Changes to a minibinder against an FHA domain-containing protein

The target was an FHA domain-containing protein from Gammaproteobacteria.

Target sequence: MRFTTMPKLVHSRDGQFIEDIELKEGRWLIGRRPECDIRVDDETVSGKHALLTATSSVYMEGLLDIHIEDKGSTNGTTVNGKKVKRHMLKHGEILKIGEHEFAMVDEATRGFETTTVVLPD

Starting binder sequence: DDDDEEEERRTRKLMRKRLLKKVKRLKKEMRKVAGKSKKYRRAVRKRLIKKGVKKFRRELKKFASPDDAEEFADMLEFFMKVFARRLEKAQ

Backbone model:
């Protein structure tokens, strides 16, 4: 098992580190409600804000495809400052949900975008 | 409404099928790039990706929204760059 190559989200708010979220294959609901898989207890975040899906790629063997879909949130979902409805997250991209940031870290695909990445501690 | 949502799902399903076919086709083309230096092969593959993504985006715009077409064109570009890197490491 490649420990350092598992995709993860580095969760922060106002530049303050909160947690690392190791992404495994599955569906991850992000939102304020307690039933969310990634719970963000913040008034700027909708109850069921966005759905993150991690699946083995049919396009490129050995990759985990990470997709984000906004679920009709009040404040929207952005990636690198651009509002998205659906987007495939790539290493170095910054997902923003309300006032919270999630930096995509995926060492298997490092070097395929120009966005600055907040590295884990 | 429900009809619009179903049409969007059908359109996106078609886009995913088209993406898979295009990825397979470009992989085949990129494998055929041979000879010369690593620098030459990298340059040729980069041009193949650029041309392939541009053509794919244009084809998708015939039946999908500009935003969806750009989303899938970006996915194609990403996967082909990953593949190019893998070919480079294998040589």
């Amino acid at each position: 098992m490649r420990f350092t190559t598992m995709p993860k989200l580095v969760h922060s708010r106002d530049g303050q580190f909160i947690e690392d979220i190791e992404l495994k294959e599955g569906r991850w609901l992000i939102g304020r409600r307690p039933e969310c898989d990634i719970r963000v207890d913040d008034e700027t975040v909708s109850g069921k804000h966005a759905l993150l899906t991690a699946t083995s790629s049919v396009y490129m063997e050995g990759l985990l495809d990470i997709h984000i879909e906004d679920k009709g949130s009040t404040n929207g979902t952005t990636v690198n400052g651009k509002k998205v409805k659906r987007h495939m997250l790539k290493h170095g991209e910054i997902l923003k949900i309300g006032e919270h940031e999630f930096a995509m870290v995926d060492e298997a695909t490092r070097g395929f975008e120009t966005t600055t990445v907040v590295l884990p501690d | 409404d429900d009809d619009d949502e179903e049409e969007e799902r059908r359109t996106r399903k078609l886009m995913r099928k088209r993406l898979l076919k295009k990825v397979k086709r470009l992989k085949k083309e990129m494998r055929k790039v041979a000879g010369k230096s690593k620098k030459y092969r990298r340059a040729v593959r980069k041009r193949l990706i650029k041309k392939g993504v541009k053509k794919f985006r244009r084809e998708l715009k015939k039946f999908a929204s500009p935003d969806d077409a750009e989303e899938f064109a970006d996915m194609l570009e990403f996967f082909m760059k990953v593949f190019a890197r893998r070919l480079e490491k294998a040589q």

Every structure and binding outcome described here was predicted by computation, and none was measured.

The first step changed the binder by p.Leu20Thr, p.Glu71Met and p.Met75Val, and ranked far lower than the parent (the best design so far, here the starting binder). Leu20 in helix 1 had rested against target Tyr59, while in helix 3 Glu71 had met target Arg86 and Met75 had covered target His67 and Met88. The shorter, branched threonine and valine may have fitted poorly, but the variant had no reliable pose to examine.

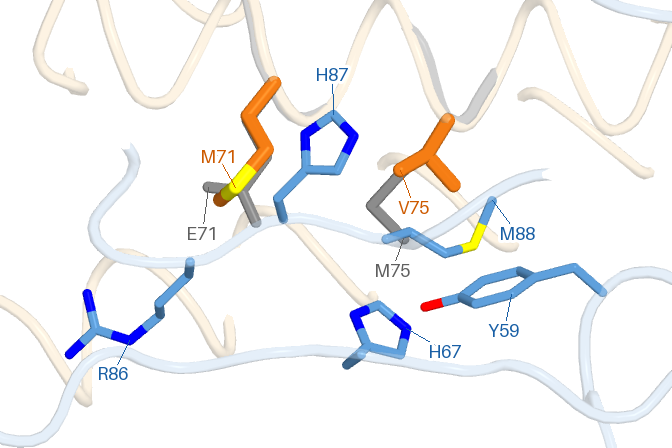
Binder changes p.Glu71Met and p.Met75Val, overlaid on the parent's pose near target His67, Arg86 and Met88, with old side chains gray, new ones orange and target residues blue. These views use one predicted model apiece and draw its polar contacts as dashes; the discussion ignores those that don't recur across predictions.

Step 2, p.Arg16Asn with p.Glu71Ile, was predicted to be strongly deleterious. Arg16 in helix 1 had only grazed target Tyr59. Isoleucine at 71 removed a negative charge beside target Arg86, a possible cost, although the variant could not be placed with confidence.

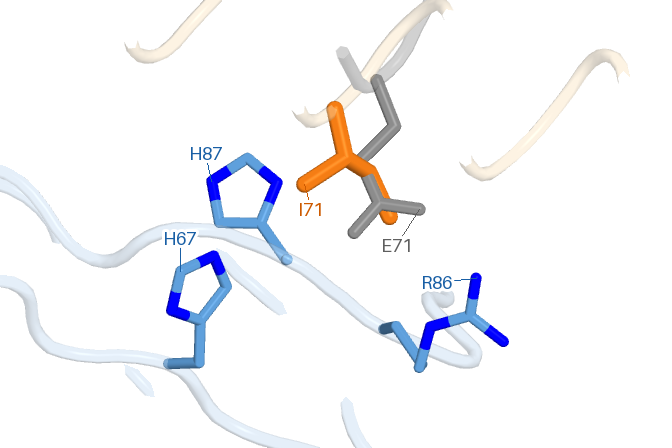
Binder change p.Glu71Ile beside target His67, Arg86 and His87.

With p.Arg16Gln, p.Phe78Asp and p.Lys81Glu, step 3 was much less likely to bind, by the model, and lacked a dependable pose. Arg16 and Lys81 had made little or no contact, whereas Phe78 in helix 3 had nestled among target Met88, Lys90, Thr109 and Phe112. Burying a small, charged aspartate in place of that ring would probably be costly.

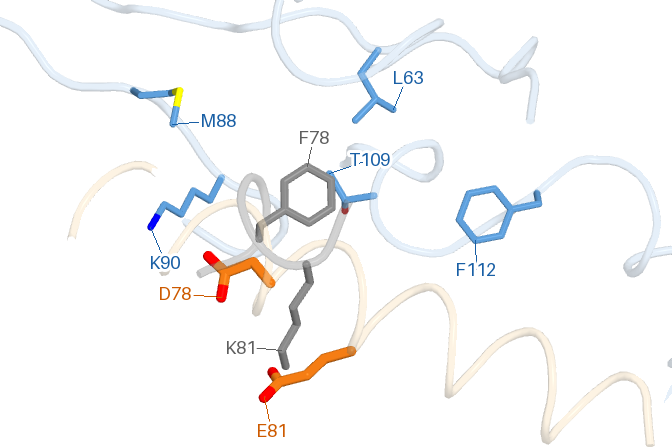
Binder changes p.Phe78Asp and p.Lys81Glu near target Met88, Lys90, Thr109 and Phe112.

Step 4 combined p.Lys27Val, p.Val82Tyr and p.Arg85Lys, and ranked far lower. Lys27 in helix 1 had hydrogen-bonded to the backbone of target Tyr59, which a valine side chain cannot do. In helix 3, Val82 had fitted against target Met60, Leu63 and Phe112, and Arg85 had also touched Phe112. Tyrosine may have crowded the space at 82, but the pose was too uncertain to tell.

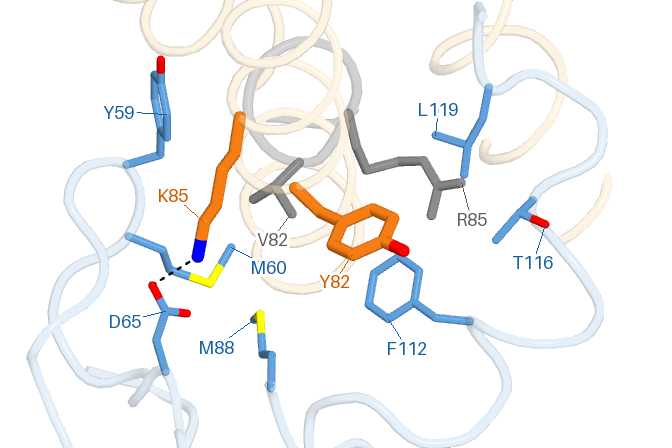
Binder changes p.Val82Tyr and p.Arg85Lys near target Met60 and Phe112.

Step 5 introduced p.Arg16Trp, p.Leu20Asp and p.Glu71Trp, and was predicted to be beneficial. Asp20 kept leucine's contact with target Tyr59 and added a hydrogen bond, as suits a carboxylate beside a tyrosine. Trp71 spread over target His67, Arg86 and His87 and hydrogen-bonded to His67, while Trp16 made no lasting contact.

The binder also shifted. Its Asp68 replaced Glu8 as the salt-bridge partner of target Arg86, Phe78 reached target Met60, and Arg85 bonded to the backbone of target Arg110. Binder Leu19 lost its packing and Lys27 its hydrogen bond with target Tyr59. No single change could be credited, and all three passed into the new parent.

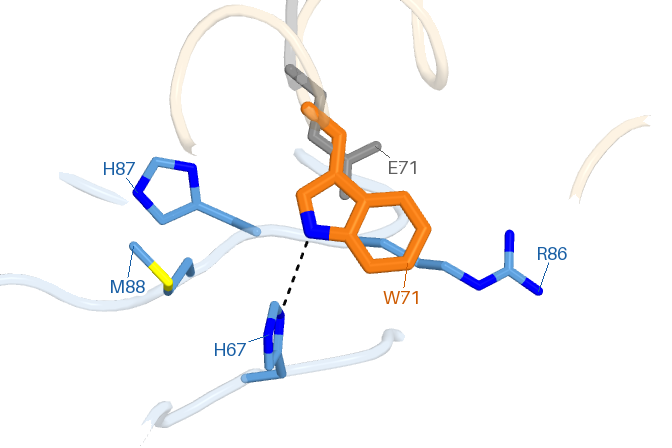
Binder change p.Glu71Trp beside target His67, Arg86, His87 and Met88.

Step 6 made two reversions, p.Asp20Leu and p.Trp71Glu, and ranked far below this parent. The side chains that had hydrogen-bonded to target Tyr59 and His67 were both gone, and no convincing pose remained. Trp16 alone therefore did not reproduce the gain.

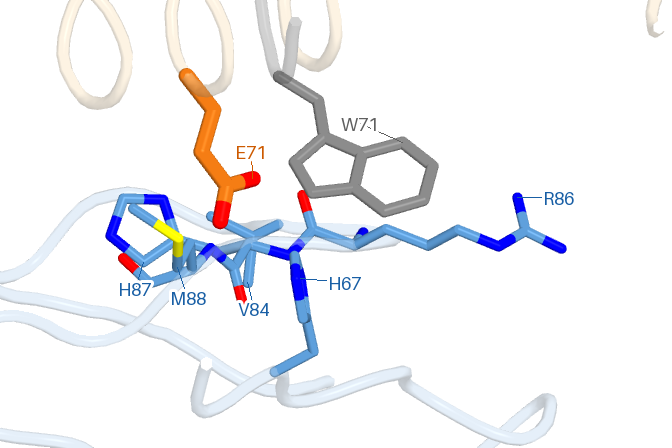
Binder change p.Trp71Glu, overlaid on the parent's pose near target His67, Arg86 and His87.

In step 7, p.Phe79Met and p.Arg85Glu were together predicted to be highly deleterious. Phe79 in helix 3 had lain against target Tyr59, Met60, Asp65 and Met88, where flexible methionine might be a poor substitute for a flat ring. Glutamate could not donate the hydrogen bond that Arg85 had given to the target backbone. Without a trustworthy pose, both explanations remained inferences.

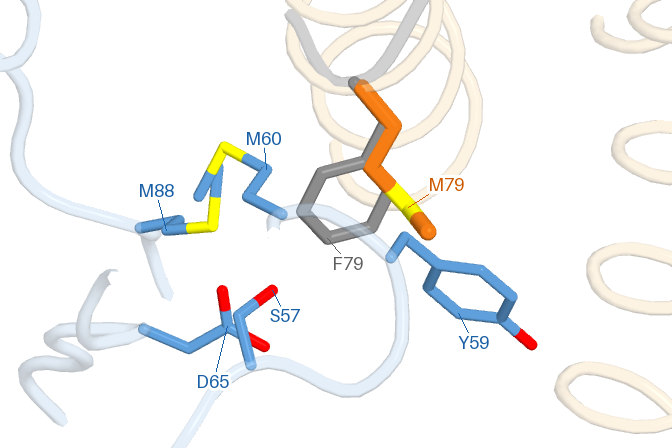
Binder change p.Phe79Met, overlaid on the parent's pose among target Tyr59, Met60, Asp65 and Met88.

The changes in step 8, p.Asp20Glu, p.Phe78Leu and p.Lys81Gln, made binding much less likely, by the model, and left the pose unresolved. Glutamate kept the charge beside target Tyr59 but lengthened the side chain. Leucine offered less surface than Phe78 to the patch around target Met60, Met88 and Phe112, and Lys81 had by now also been touching Phe112. Even chemically mild substitutions were poorly tolerated in this combination.

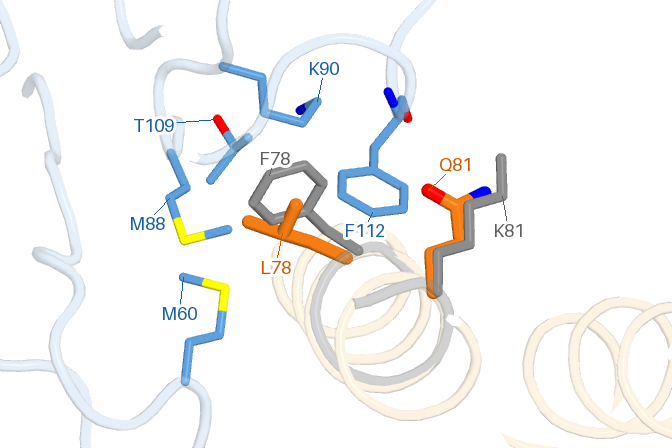
Binder changes p.Phe78Leu and p.Lys81Gln, overlaid on the parent's pose near target Met60, Met88 and Phe112.

Step 9 paired p.Asp20Lys with p.Trp71Glu and ranked far lower. Lys20 still touched target Tyr59, but without the hydrogen bond, and Glu71 retained only the contact with target Arg86. Binder Trp16 took over from Met75 against target His67, and the salt bridge from binder Asp68 disappeared. The lost polar contacts plausibly contributed, and the parent kept Asp20 and Trp71.

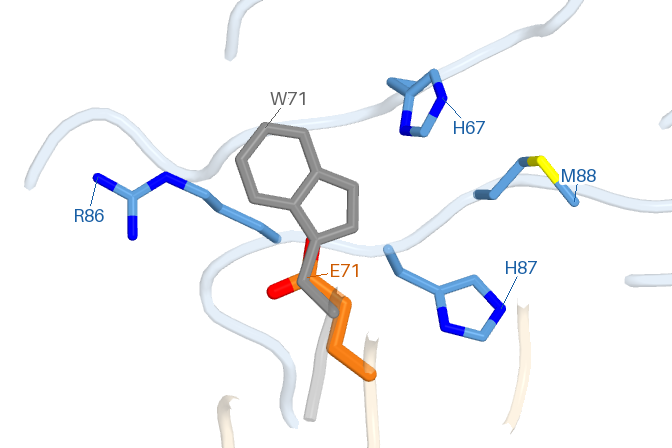
Binder change p.Trp71Glu beside target His67, Arg86, His87 and Met88.

For step 10, p.Met75Leu, p.Val82Met and p.Arg86Tyr, the prediction was strongly deleterious. All three lay in helix 3. Met75 had contacted target His67 and Met88, Val82 had contacted target Met60 and Phe112, and the binder's own Arg86 had leaned on Met60 while bonding to the backbone of target Glu61. The new shapes may have disturbed this closely fitted face, though no firm pose showed how.

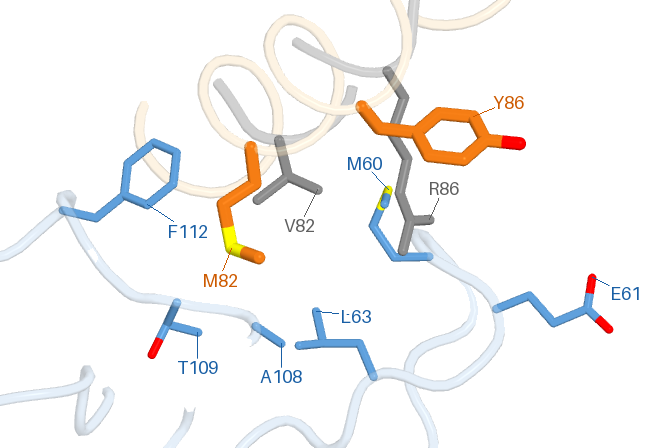
Binder changes p.Val82Met and p.Arg86Tyr near target Met60, Glu61 and Phe112.

Step 11 brought together p.Trp71Glu and p.Arg85Tyr, and ranked higher. Glu71 again touched only target Arg86. Tyr85 gave up arginine's bond to the backbone of target Arg110, but stayed on target Phe112 and reached Leu119 and Pro120, nonpolar partners well suited to an aromatic ring. As the pose shifted, helix 2 engaged the target's C-terminal tail, with binder Lys38 bonding to the backbone of Asp121 and binder Arg42 resting on Leu119. Binder Glu8 regained the salt bridge to target Arg86 from Asp68, and Met75 left target His67.

Both changes were carried forward. Since p.Trp71Glu had also appeared in steps 6 and 9, Trp71 now looked dispensable, at least with Asp20 and Tyr85 present.

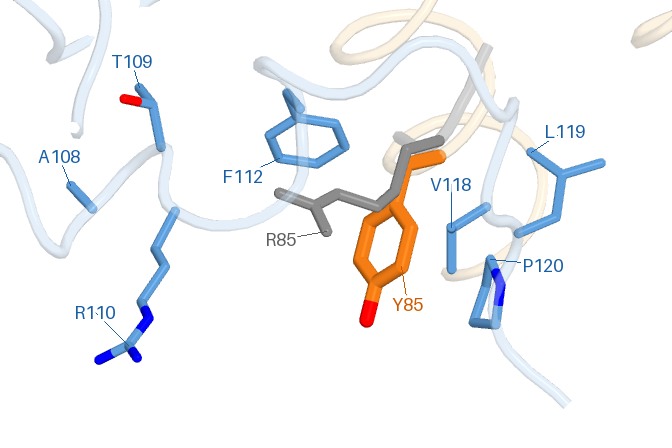
Binder change p.Arg85Tyr near target Arg110, Phe112, Leu119 and Pro120.

Against the new parent, step 12 (p.Lys38Arg, p.Asp74Lys and p.Val82Ser) was far less likely to bind, by the model. Arginine could in principle have kept the bond from Lys38 to target Asp121. However, Lys74 put a positive charge where aspartate had brushed target Lys90, and serine put a hydroxyl against nonpolar target Met60 and Phe112. Either might explain the lack of a settled pose.

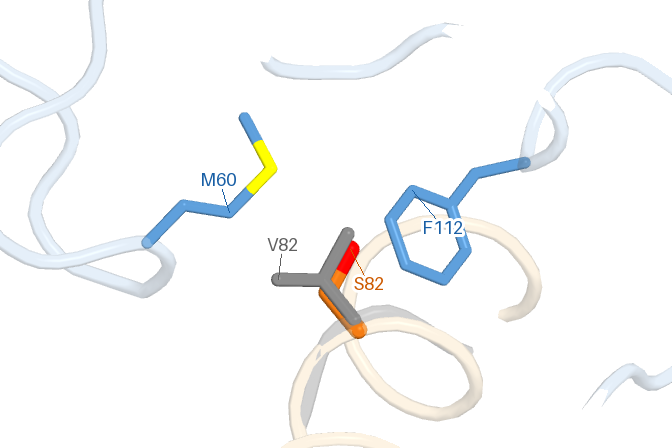
Binder change p.Val82Ser, overlaid on the parent's pose beside target Met60 and Phe112.

Step 13, comprising p.Lys46Phe, p.Met75Gly and p.Phe78Arg, ranked much lower and gave no credible pose. Lys46 in helix 2 had lain along target Val117 and Leu119. Glycine removed the side chain that had met target Met88 and probably weakened helix 3, while arginine at 78 brought charge into a largely nonpolar patch bordered by target Lys90.

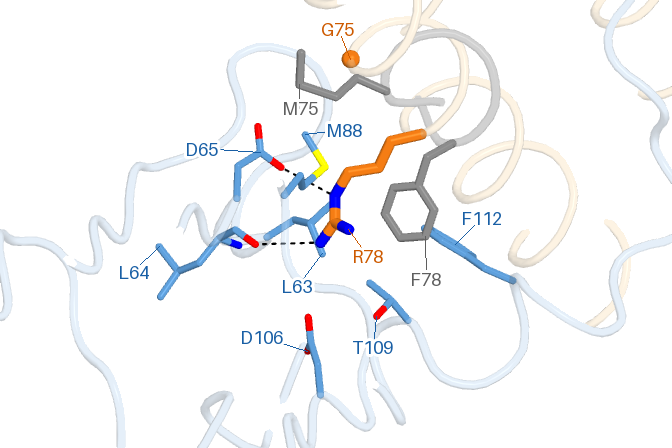
Binder changes p.Phe78Arg and p.Met75Gly near target Met88, Thr109 and Phe112.

The set p.Ile49Glu, p.Lys50Leu and p.Tyr85Leu in step 14 was predicted to be severely deleterious. In helix 2, Ile49 had packed against target Val117, a poor partner for glutamate, and Lys50 had scarcely reached it. Leucine at 85 may have been too small to span target Phe112, Leu119 and Pro120, but the uncertain pose left this unconfirmed.

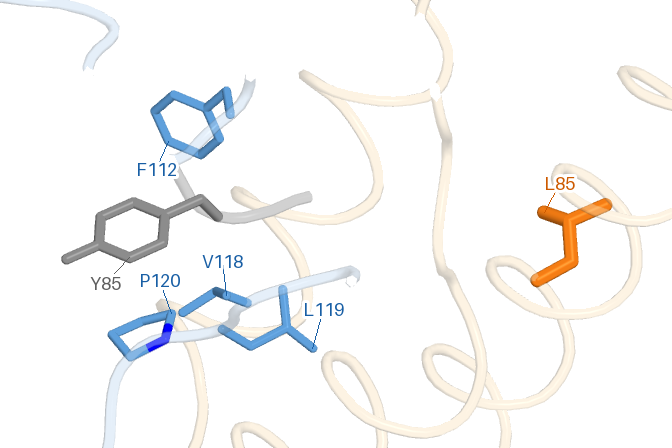
Binder change p.Tyr85Leu, overlaid on the parent's pose near target Phe112, Leu119 and Pro120.

Step 15 made p.Leu19Asp and p.Glu88Gln, and ranked far lower, with no clear pose. Leu19 had only skimmed target Tyr59, and glutamine closely resembled the Glu88 of helix 3 that had rested on target Leu119 and Pro120. These contacts did not explain so large a fall.

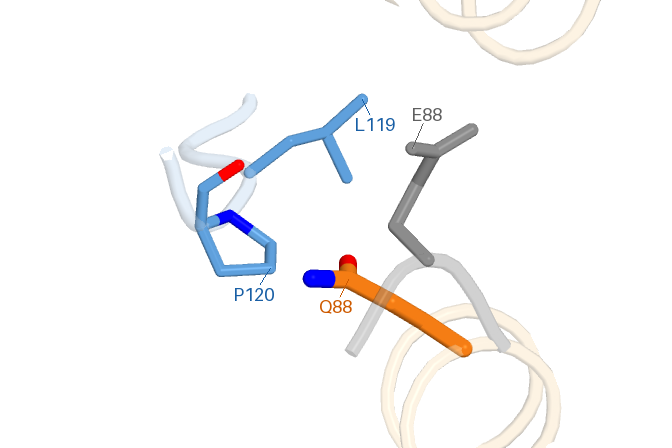
Binder change p.Glu88Gln, overlaid on the parent's pose beside target Leu119 and Pro120.

In step 16, p.Arg42Lys with p.Lys81Gln was predicted to be deleterious. Lys42 preserved arginine's packing on target Leu119 and its bond to the Pro120 backbone, and added a salt bridge to target Asp121. Gln81 still touched target Phe112, but lost lysine's contact with Val117 and its bonds to the backbone of Thr114 and Thr116. Binder Glu88 also slipped off target Leu119. The losses at 81 may have outweighed the new salt bridge.

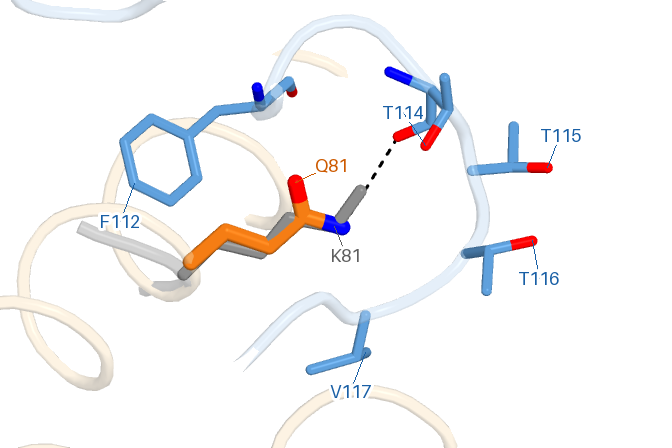
Binder change p.Lys81Gln near target Phe112, Thr114, Thr116 and Val117.

Step 17, p.Arg12His with p.Ala84Asp, ranked lower. His12 in helix 1 kept contact with target Arg86 while relieving the close approach of like charges. Asp84 in helix 3 lost alanine's faint contact with target Leu119. The binder moved, its Asp67 forming a salt bridge with target Lys82 and its Glu71 bonding to target His87, while binder Lys38 and Arg42 lost their hold on the tail. An acidic group near the nonpolar tail may have prompted this exchange.

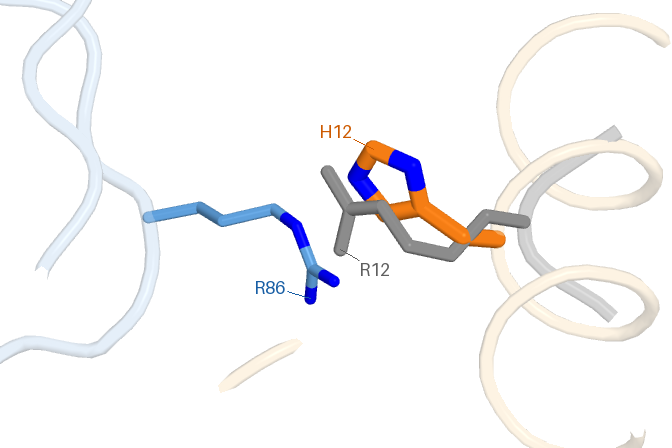
Binder change p.Arg12His beside target Arg86.

The best design overall came from step 11. It carried p.Arg16Trp, p.Leu20Asp and p.Arg85Tyr, with position 71 back at glutamate, and ranked far higher than the starting binder, with a confidently predicted interface.

Final binder sequence: DDDDEEEERRTRKLMWKRLDKKVKRLKKEMRKVAGKSKKYRRAVRKRLIKKGVKKFRRELKKFASPDDAEEFADMLEFFMKVFAYRLEKAQ

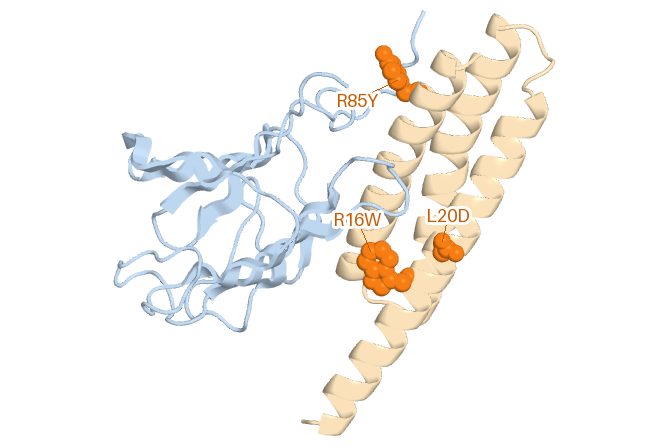
The whole final complex, with the target pale blue, the binder pale orange and side chains differing from the start as orange spheres.

Because every step combined changes, the preferences at individual positions remained inferences. The predictions favored a nonpolar face on helix 3, with Met75, aromatic Phe78 and Phe79, and compact Val82 covering the surface formed by target Tyr59, Met60, Met88 and Phe112. They also favored a hold on the target's tail, through an aromatic ring at 85 against Leu119 and Pro120, Ile49 and Lys46 against Val117, and long basic side chains at 38, 42 and 81 bonding to the backbone. Around the edge, the favored arrangement had Asp20 hydrogen-bonding to target Tyr59, Trp16 against target His67, Glu8 pairing with target Arg86, and binder Arg86 reaching the backbone of target Glu61.

The predictions disfavored combinations that put charge or a smaller side chain at 78, altered the size or polarity of 82, shortened 75, replaced the ring at 79 or Tyr85, or placed acidic groups at 49 or 84. Designs that gained a salt bridge while giving up packing and backbone bonds along the tail ranked lower.